Biochemist: The target is growth arrest and DNA damage-inducible protein GADD45 alpha: MTLEELPGDQRTAGRMEQAGDALEEVLSKALSQRSLTLGVYEAAKLLNVDPDNVVLCLLAADEEEEGDAALQIHFTLIQAFCCENDINILRVSNPARLAQLLLPDGGPEPPTDLHCVLVTNPHASQWKDPALSQLMCFCRESRYMDQWVPVINLPER
The starting minibinder is: GLDSIDALIEAAERIAEEHPNEPIRFFARELLEMARELRREAREYGLNRKEIRELWFEIMKERFKELREEREDFREILREFFKEFFEEMPRQ

Modelled complex:
């Protein structure tokens, strides 16, 4: 009787909430530092050229898009690649919030592909980012619990 | 759902039969076998979406571990498949 239903759902919820806050902060900082790669094809190109520069991969799809066969193939290949190269990968449960965070208000058309977002290792000095450290710890803990593609919900603001 | 699994199977079948590059056909056949296993298990046990995602990941992880041991060039095959797949798919 080791891993049964835990009485403390609060522990899981708090861990998830802290990870969401950390992800929001990491993304906001990476956006300002221009260390984001947006889009499935743009991400695939970077992964092919310089996978060691990628510190985090995000996948995002809404409920209708989960039935999209082409997107599922893309996600499968990206997940396989990241796992094979020990790249932290996670899924964002609320893609609309992700778009609000990363895309400028009233920006020009057309919409940017956000099904895949890469966070790259910024030039120097980012080793002191507590939010990034917290998020990488969350990914490591998730892998320890055999959850290699954990799901994070970004806080609604 | 199961519709996404069926679509993956159809795509993998086409690549495995039609792609001119042998390593690409090989990898597509491996994806096909994994997807058929997933479909069989999902149907037999009535798995929900979360369970299907978790099972797919376990099947992929286990099979890729085996392929690494069976083929010294597995990592190169994966990278070539990844590259060819994203370069050959028409950008819409």
């Amino acid at each position: 009787m080791t891993l049964e239903e835990l009485p403390g759902d609060q522990r899981t919820a708090g861990r998830m909430e802290q990870a969401g806050d950390a992800l929001e902060e990491v993304l906001s900082k990476a956006l300002s530092q221009r260390s984001l790669t947006l889009g499935v094809y743009e991400a695939a190109k970077l992964l092919n050229v310089d996978p060691d520069n990628v510190v985090l991969c995000l996948l995002a799809a809404d409920e209708e898009e989960e039935g999209d066969a082409a997107l599922q193939i893309h996600f499968t290949l990206i997940q396989a690649f990241c796992c094979e190269n020990d790249i932290n990968i996670l899924r964002v449960s609320n893609p609309a919030r992700l778009a609000q965070l990363l895309l400028p208000d009233g920006g020009p058309e057309p919409p940017t592909d956000l099904h895949c977002v890469l966070v790259t290792n910024p030039h120097a000095s980012q080793w002191k980012d507590p939010a990034l450290s917290q998020l990488m710890c969350f990914c490591r803990e998730s892998r320890y619990m055999d959850q290699w593609v954990p799901v994070i919900n970004l806080p609604e603001r | 759902g199961l519709d996404s699994i069926d679509a993956l199977i159809e795509a993998a079948e086409r690549i495995a039969e039609e792609h001119p590059n042998e390593p690409i056909r090989f990898f597509a056949r491996e994806l096909l076998e994994m997807a058929r296993e997933l479909r069989r298990e999902a149907r037999e046990y009535g798995l929900n979406r979360k369970e299907i995602r978790e099972l797919w990941f376990e099947i992929m992880k286990e099979r890729f571990k085996e392929l690494r041991e069976e083929r010294e060039d597995f990592r190169e095959i994966l990278r070539e498949f990844f590259k060819e797949f994203f370069e050959e798919m028409p950008r819409q």

Structural biologist: All structures and binding effects here are model predictions, not experimental findings.

Biochemist: Is the binder mutant with S4N and W56Y predicted to improve on the starting design?

Structural biologist: No, they are roughly equal. In helix 1, N4 loses serine's hydrogen bond to the target's E66 backbone and only grazes A70. In helix 3, the smaller Y56 gives up tryptophan's packing on target T76. Small gains elsewhere may compensate, and the starting design stays.

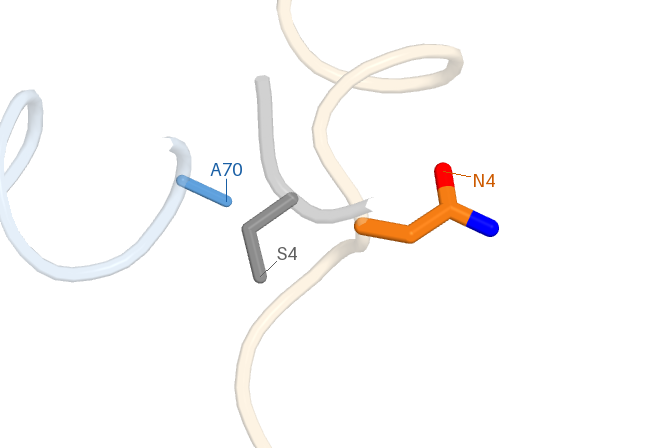
S4N near target A70, with the old binder overlaid on the new pose, the old side chain gray, the new orange and target residues blue. These views use one predicted model apiece and draw its polar contacts as dashes; the text goes by what most predictions agree on, which may be fewer bonds.

Biochemist: Would L31F, L78F and P90E outcompete the starting design?

Structural biologist: Yes, by a large predicted margin, making this the best design so far. Helix 2's F31 reaches target I73 and L77, where leucine had no steady contact. In helix 4, F78 extends leucine's packing on target E84 to L77, A80 and F81, while E90 forms a salt bridge with target K45, despite lying near E42. Larger rings plausibly cover this hydrophobic surface better, though the replacements share the credit.

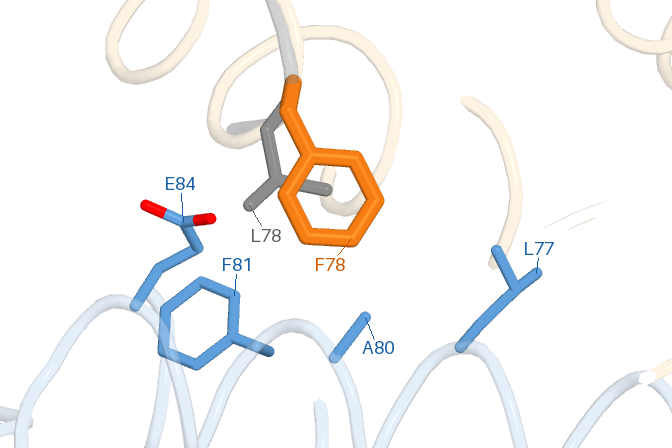
L78F with target L77, A80, F81 and E84.

Biochemist: Do F31L, R79S and F82N strengthen, weaken or preserve binding?

Structural biologist: They weaken it greatly, by this estimate, leaving no reliable pose. Binder F82 lay against target A44, N48, L77, I78 and F81, a mostly nonpolar patch that probably suits asparagine poorly. The mutant also removes F31's ring and the arginine that hydrogen-bonded to the target's N48 backbone, so the cause is uncertain.

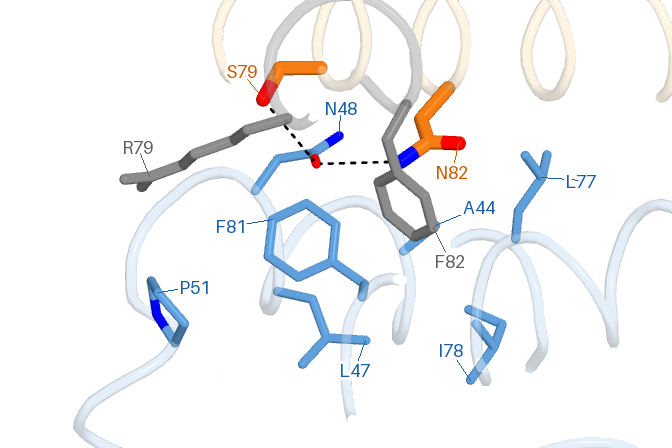
F82N and R79S with target N48, L77, I78 and F81.

Biochemist: Are G1S, S4A and F86Y a predicted improvement on the best design so far?

Structural biologist: No, about level, so they aren't kept. The binder's first residue barely meets the target either way, and A4 loses a hydrogen bond to the target's A70 backbone. Helix 4's Y86 trades packing on target V40 and I78 for a hydrogen bond to H74, perhaps an even exchange.

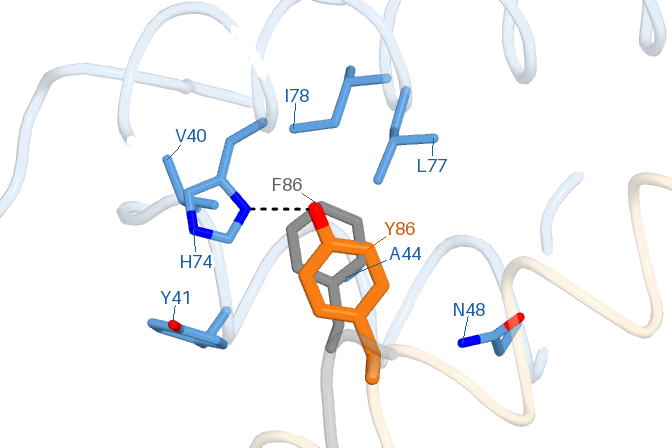
F86Y with target V40, H74 and I78.

Biochemist: Would L2K, L38V and F74L outcompete the best design so far?

Structural biologist: No, they are predicted to lose heavily. Binder position 2 has no steady target contact either way, V38 loses a faint touch on target I73, and L74 loses phenylalanine's packing on target E84. These modest losses don't readily explain the drop, though smaller side chains might support the binder's helices less well.

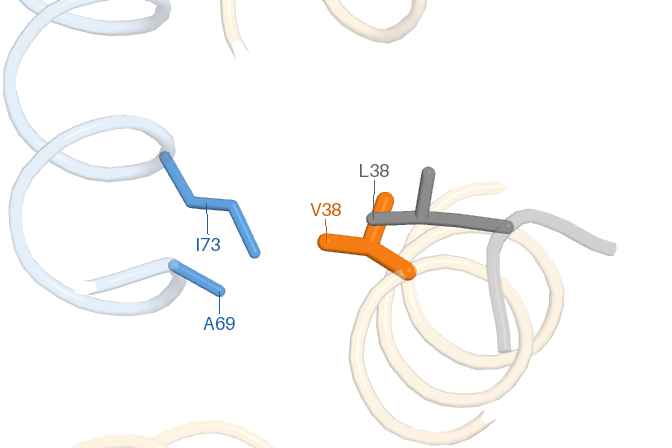
L38V with target A69 and I73.

Biochemist: What is your estimate for binding with F64W and F86M?

Structural biologist: It strengthens in the prediction, and both are carried forward. Helix 3's W64 offers a broader ring to the same small target residue, A80. Flexible M86 keeps target Y41, A44, H74 and L77 but releases V40 and I78. With no added contacts, the gain has no obvious explanation.

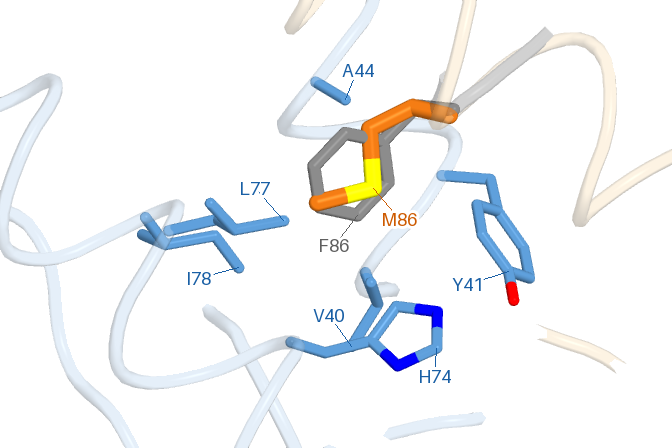
F86M with target Y41, A44, H74 and L77.

Biochemist: Is the mutant with I5M, F31L and R49Y predicted to be an improvement?

Structural biologist: No, a large step backward. Binder M5 adds target I73 to its contact with A69, and Y49 rests on target G67 as arginine did. But L31 only brushes target I73 and L77, where phenylalanine packed. That shorter reach is a plausible cause, though it isn't isolated.

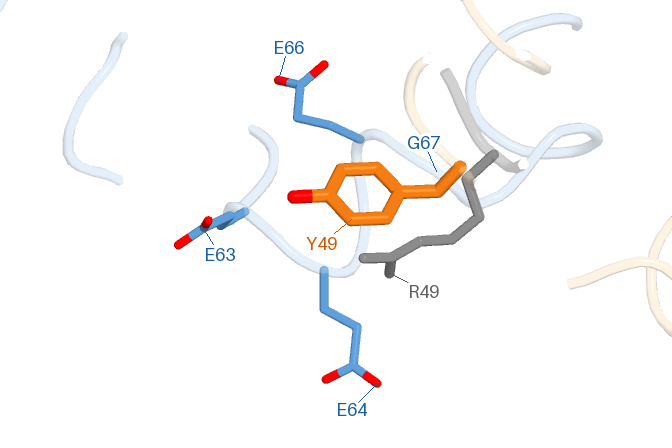
R49Y with target E63, E64, E66 and G67.

Biochemist: Would R53Y, F78I and F82M outcompete the best design so far?

Structural biologist: No, they are expected to lose badly, and the pose becomes uncertain. Tyrosine cannot keep binder R53's salt bridge with target E66. Isoleucine and methionine replace the rings around target L77 and F81, hinting that hydrophobicity alone may not suffice there.

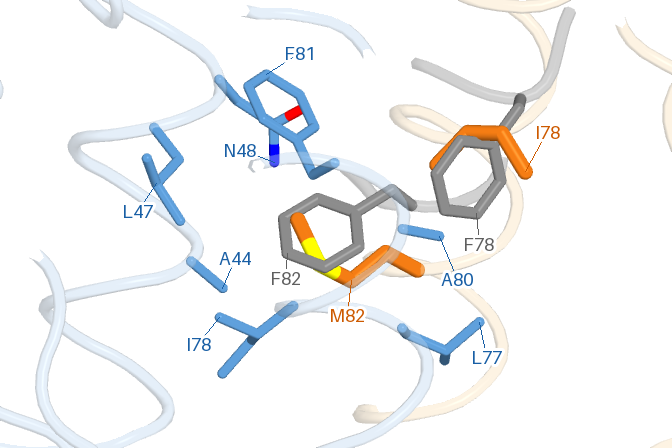
F82M and F78I with target L77, I78, A80 and F81.

Biochemist: Do F31W, L38F and F57S strengthen, weaken or preserve binding?

Structural biologist: They weaken it sharply, by this estimate. Binder W31 retains target I73 and L77, and F38 gains packing on A69 and I73, while S57 loses phenylalanine's contact with target T76. Crowding from two enlarged helix 2 residues is conceivable, but the contacts don't settle it.

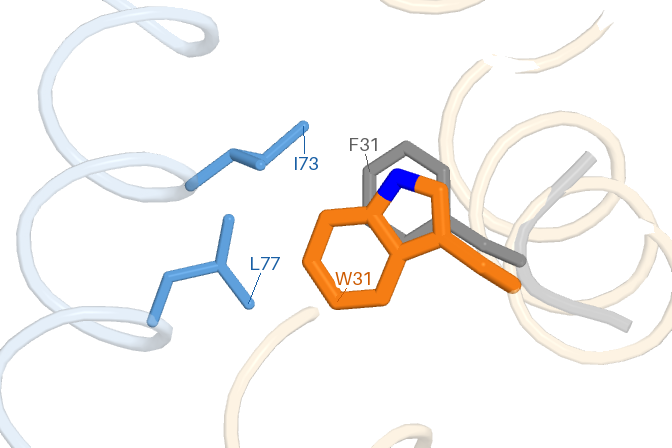
F31W with target I73 and L77.

Biochemist: Are R53Y, F78Y and F85T predicted to be an improvement?

Structural biologist: No, a major setback, without a dependable pose. The salt bridge to target E66 is removed again. Binder Y78 adds a hydroxyl where phenylalanine met nonpolar target L77, A80 and F81, and T85 removes a ring from L77. Burying polar groups there could be costly.

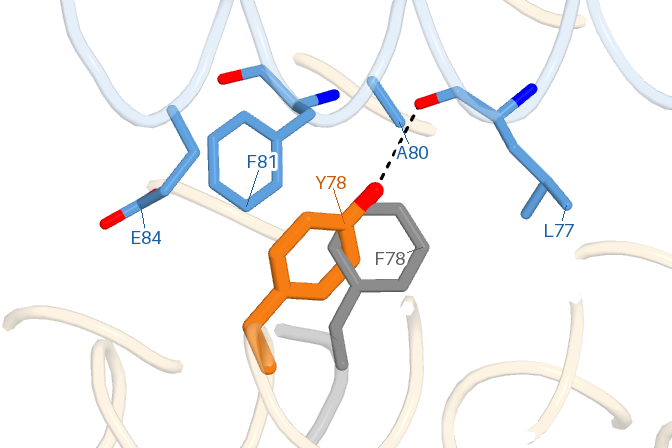
F78Y with target L77, A80, F81 and E84.

Biochemist: Would R49K, F57H and F82D outcompete the best design so far?

Structural biologist: No, they fall far behind in the prediction, with no convincing placement. Binder K49 keeps the charge of the arginine beside target G67, and H57 is more polar than the ring that covered target T76. I suspect D82 most, since a carboxylate is hard to bury against target L77, I78 and F81.

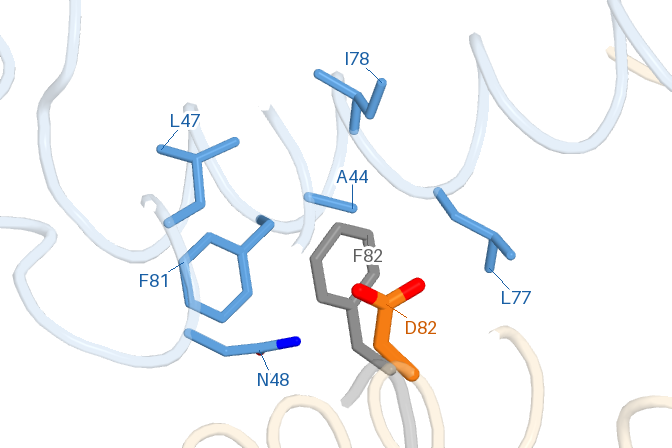
F82D with target A44, L77, I78 and F81.

Biochemist: What do F78H and E90Q do to predicted binding?

Structural biologist: They weaken it greatly, and the pose is again unresolved. Binder H78 brings polar nitrogens to a hydrophobic site, while neutral Q90 cannot form the salt bridge to target K45. Either could matter, but every replacement of F78 so far accompanies a large loss.

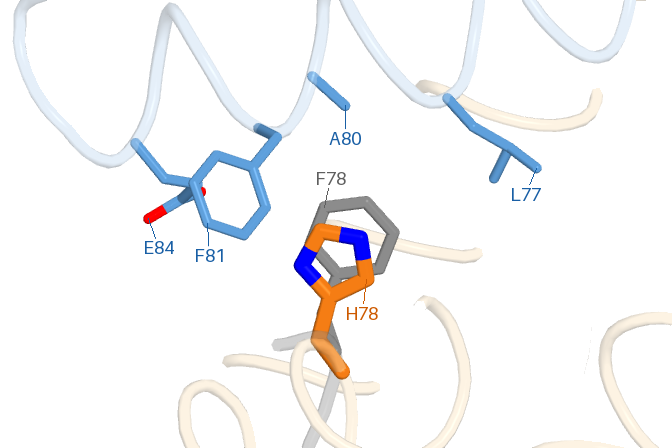
F78H with target L77, A80, F81 and E84.

Biochemist: Are W56T and F57T a predicted improvement?

Structural biologist: No, roughly equal, so neither is kept. Binder T56 packs on target Q72 and I73 but loses tryptophan's packing and hydrogen bond with T76, and T57 leaves T76 too. These rings appear dispensable, which makes the loss of F57's ring a weaker explanation for the earlier drops.

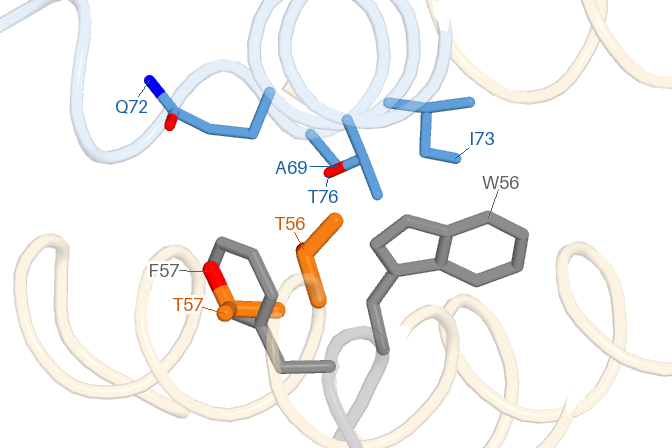
W56T and F57T with target Q72, I73 and T76.

Biochemist: Would A35L, K50W and R75K outcompete the best design so far?

Structural biologist: Yes, they are predicted to, and all are carried forward. Helix 2's L35 reaches target I73 and helix 3's W50 lies on target E66 and G67, both from positions without steady contact before. Helix 4's K75 keeps the hydrogen bond to the target's E84 backbone but drops the one to N85. The added packing may help, although binder F31 loses target I73 and W56 stops packing on T76.

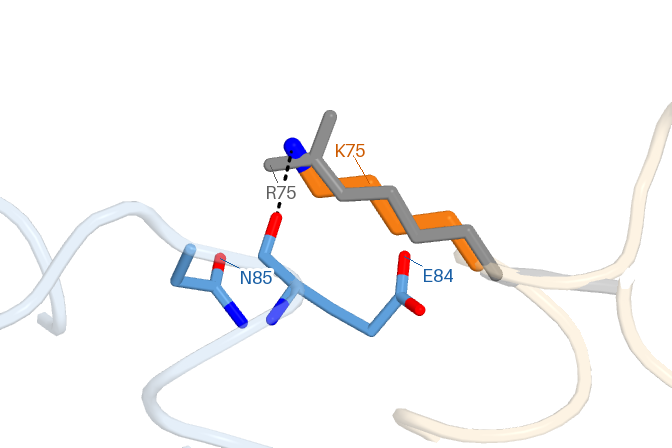
R75K with target E84 and N85.

Biochemist: Do E10R, H19N and R49E strengthen, weaken or preserve binding?

Structural biologist: They preserve it, by this estimate, and aren't adopted. Binder positions 10 and 19 stay off the interface. E49 gives up arginine's salt bridge with target E64 and sits near the like-charged D68, but hydrogen-bonds to A69's backbone. This acidic edge seems to tolerate either charge at 49.

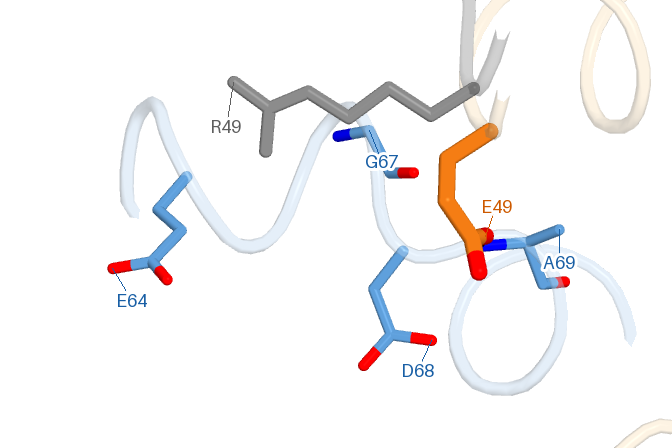
R49E with target E64, G67, D68 and A69.

Biochemist: Are S4A and M86Y predicted to improve on the best design so far?

Structural biologist: No, they come out even and aren't kept. Binder position 4 only skims the target either way. Y86 keeps methionine's packing partners and adds a hydrogen bond to target H74, perhaps merely repaying the cost of taking its hydroxyl out of water.

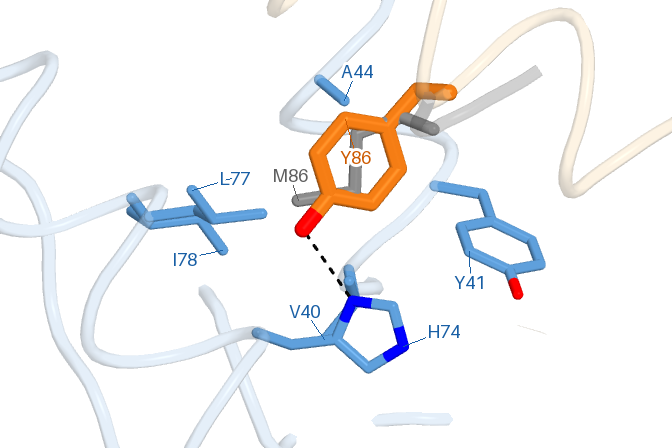
M86Y with target Y41, A44, H74 and L77.

Biochemist: Would K83N and M86I outcompete the best design so far?

Structural biologist: No, they are predicted to lose. Binder N83 keeps lysine's packing on target N48 and adds a hydrogen bond to it. However, I86 retains only target Y41 and A44, losing H74 and L77. Branched isoleucine may lack the reach of methionine, phenylalanine and tyrosine, though it isn't changed alone.

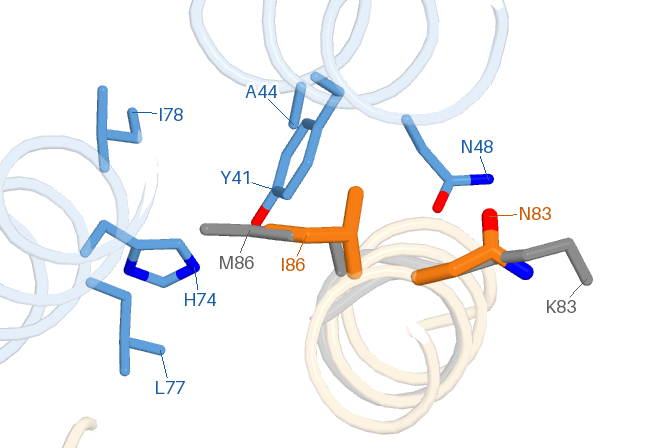
M86I and K83N with target Y41, A44, N48, H74 and L77.

Biochemist: Which design is best overall?

Structural biologist: The one carrying L31F, A35L, K50W, F64W, R75K, L78F, F86M and P90E, with a confidently modelled interface and far better predicted binding than the start: GLDSIDALIEAAERIAEEHPNEPIRFFAREFLEMLRELRREAREYGLNRWEIRELWFEIMKERWKELREEREDFKEIFREFFKEFMEEMERQ

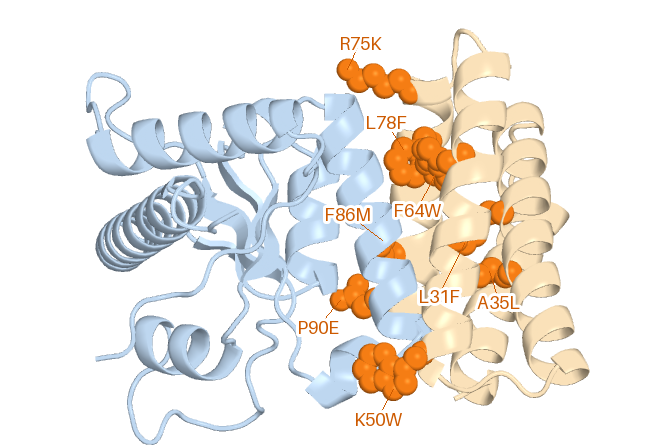
The final complex, with the target pale blue, the binder pale orange and side chains that differ from the start as orange spheres.

Biochemist: What does this target want from a binder?

Structural biologist: The predictions favor broad hydrophobic coverage of its helical face around I73, L77, I78, A80 and F81. Binder helix 4 carries the center, with phenylalanines at 78 and 82 and a far-reaching side chain, such as methionine or tyrosine, at 86. Binder F31, L35, W50, W64 and F85 extend the packing. At the rim, the favored design pairs binder R53 with target E66, R68 with E84, and E90 with K45. Binder positions 4, 49, 56 and 57 look more forgiving.

The predictions disfavor polar or nonaromatic replacements at binder 78 and 82, returning to leucine at 31, and isoleucine at 86. Because the replacements come in groups, these preferences are inferences rather than isolated effects.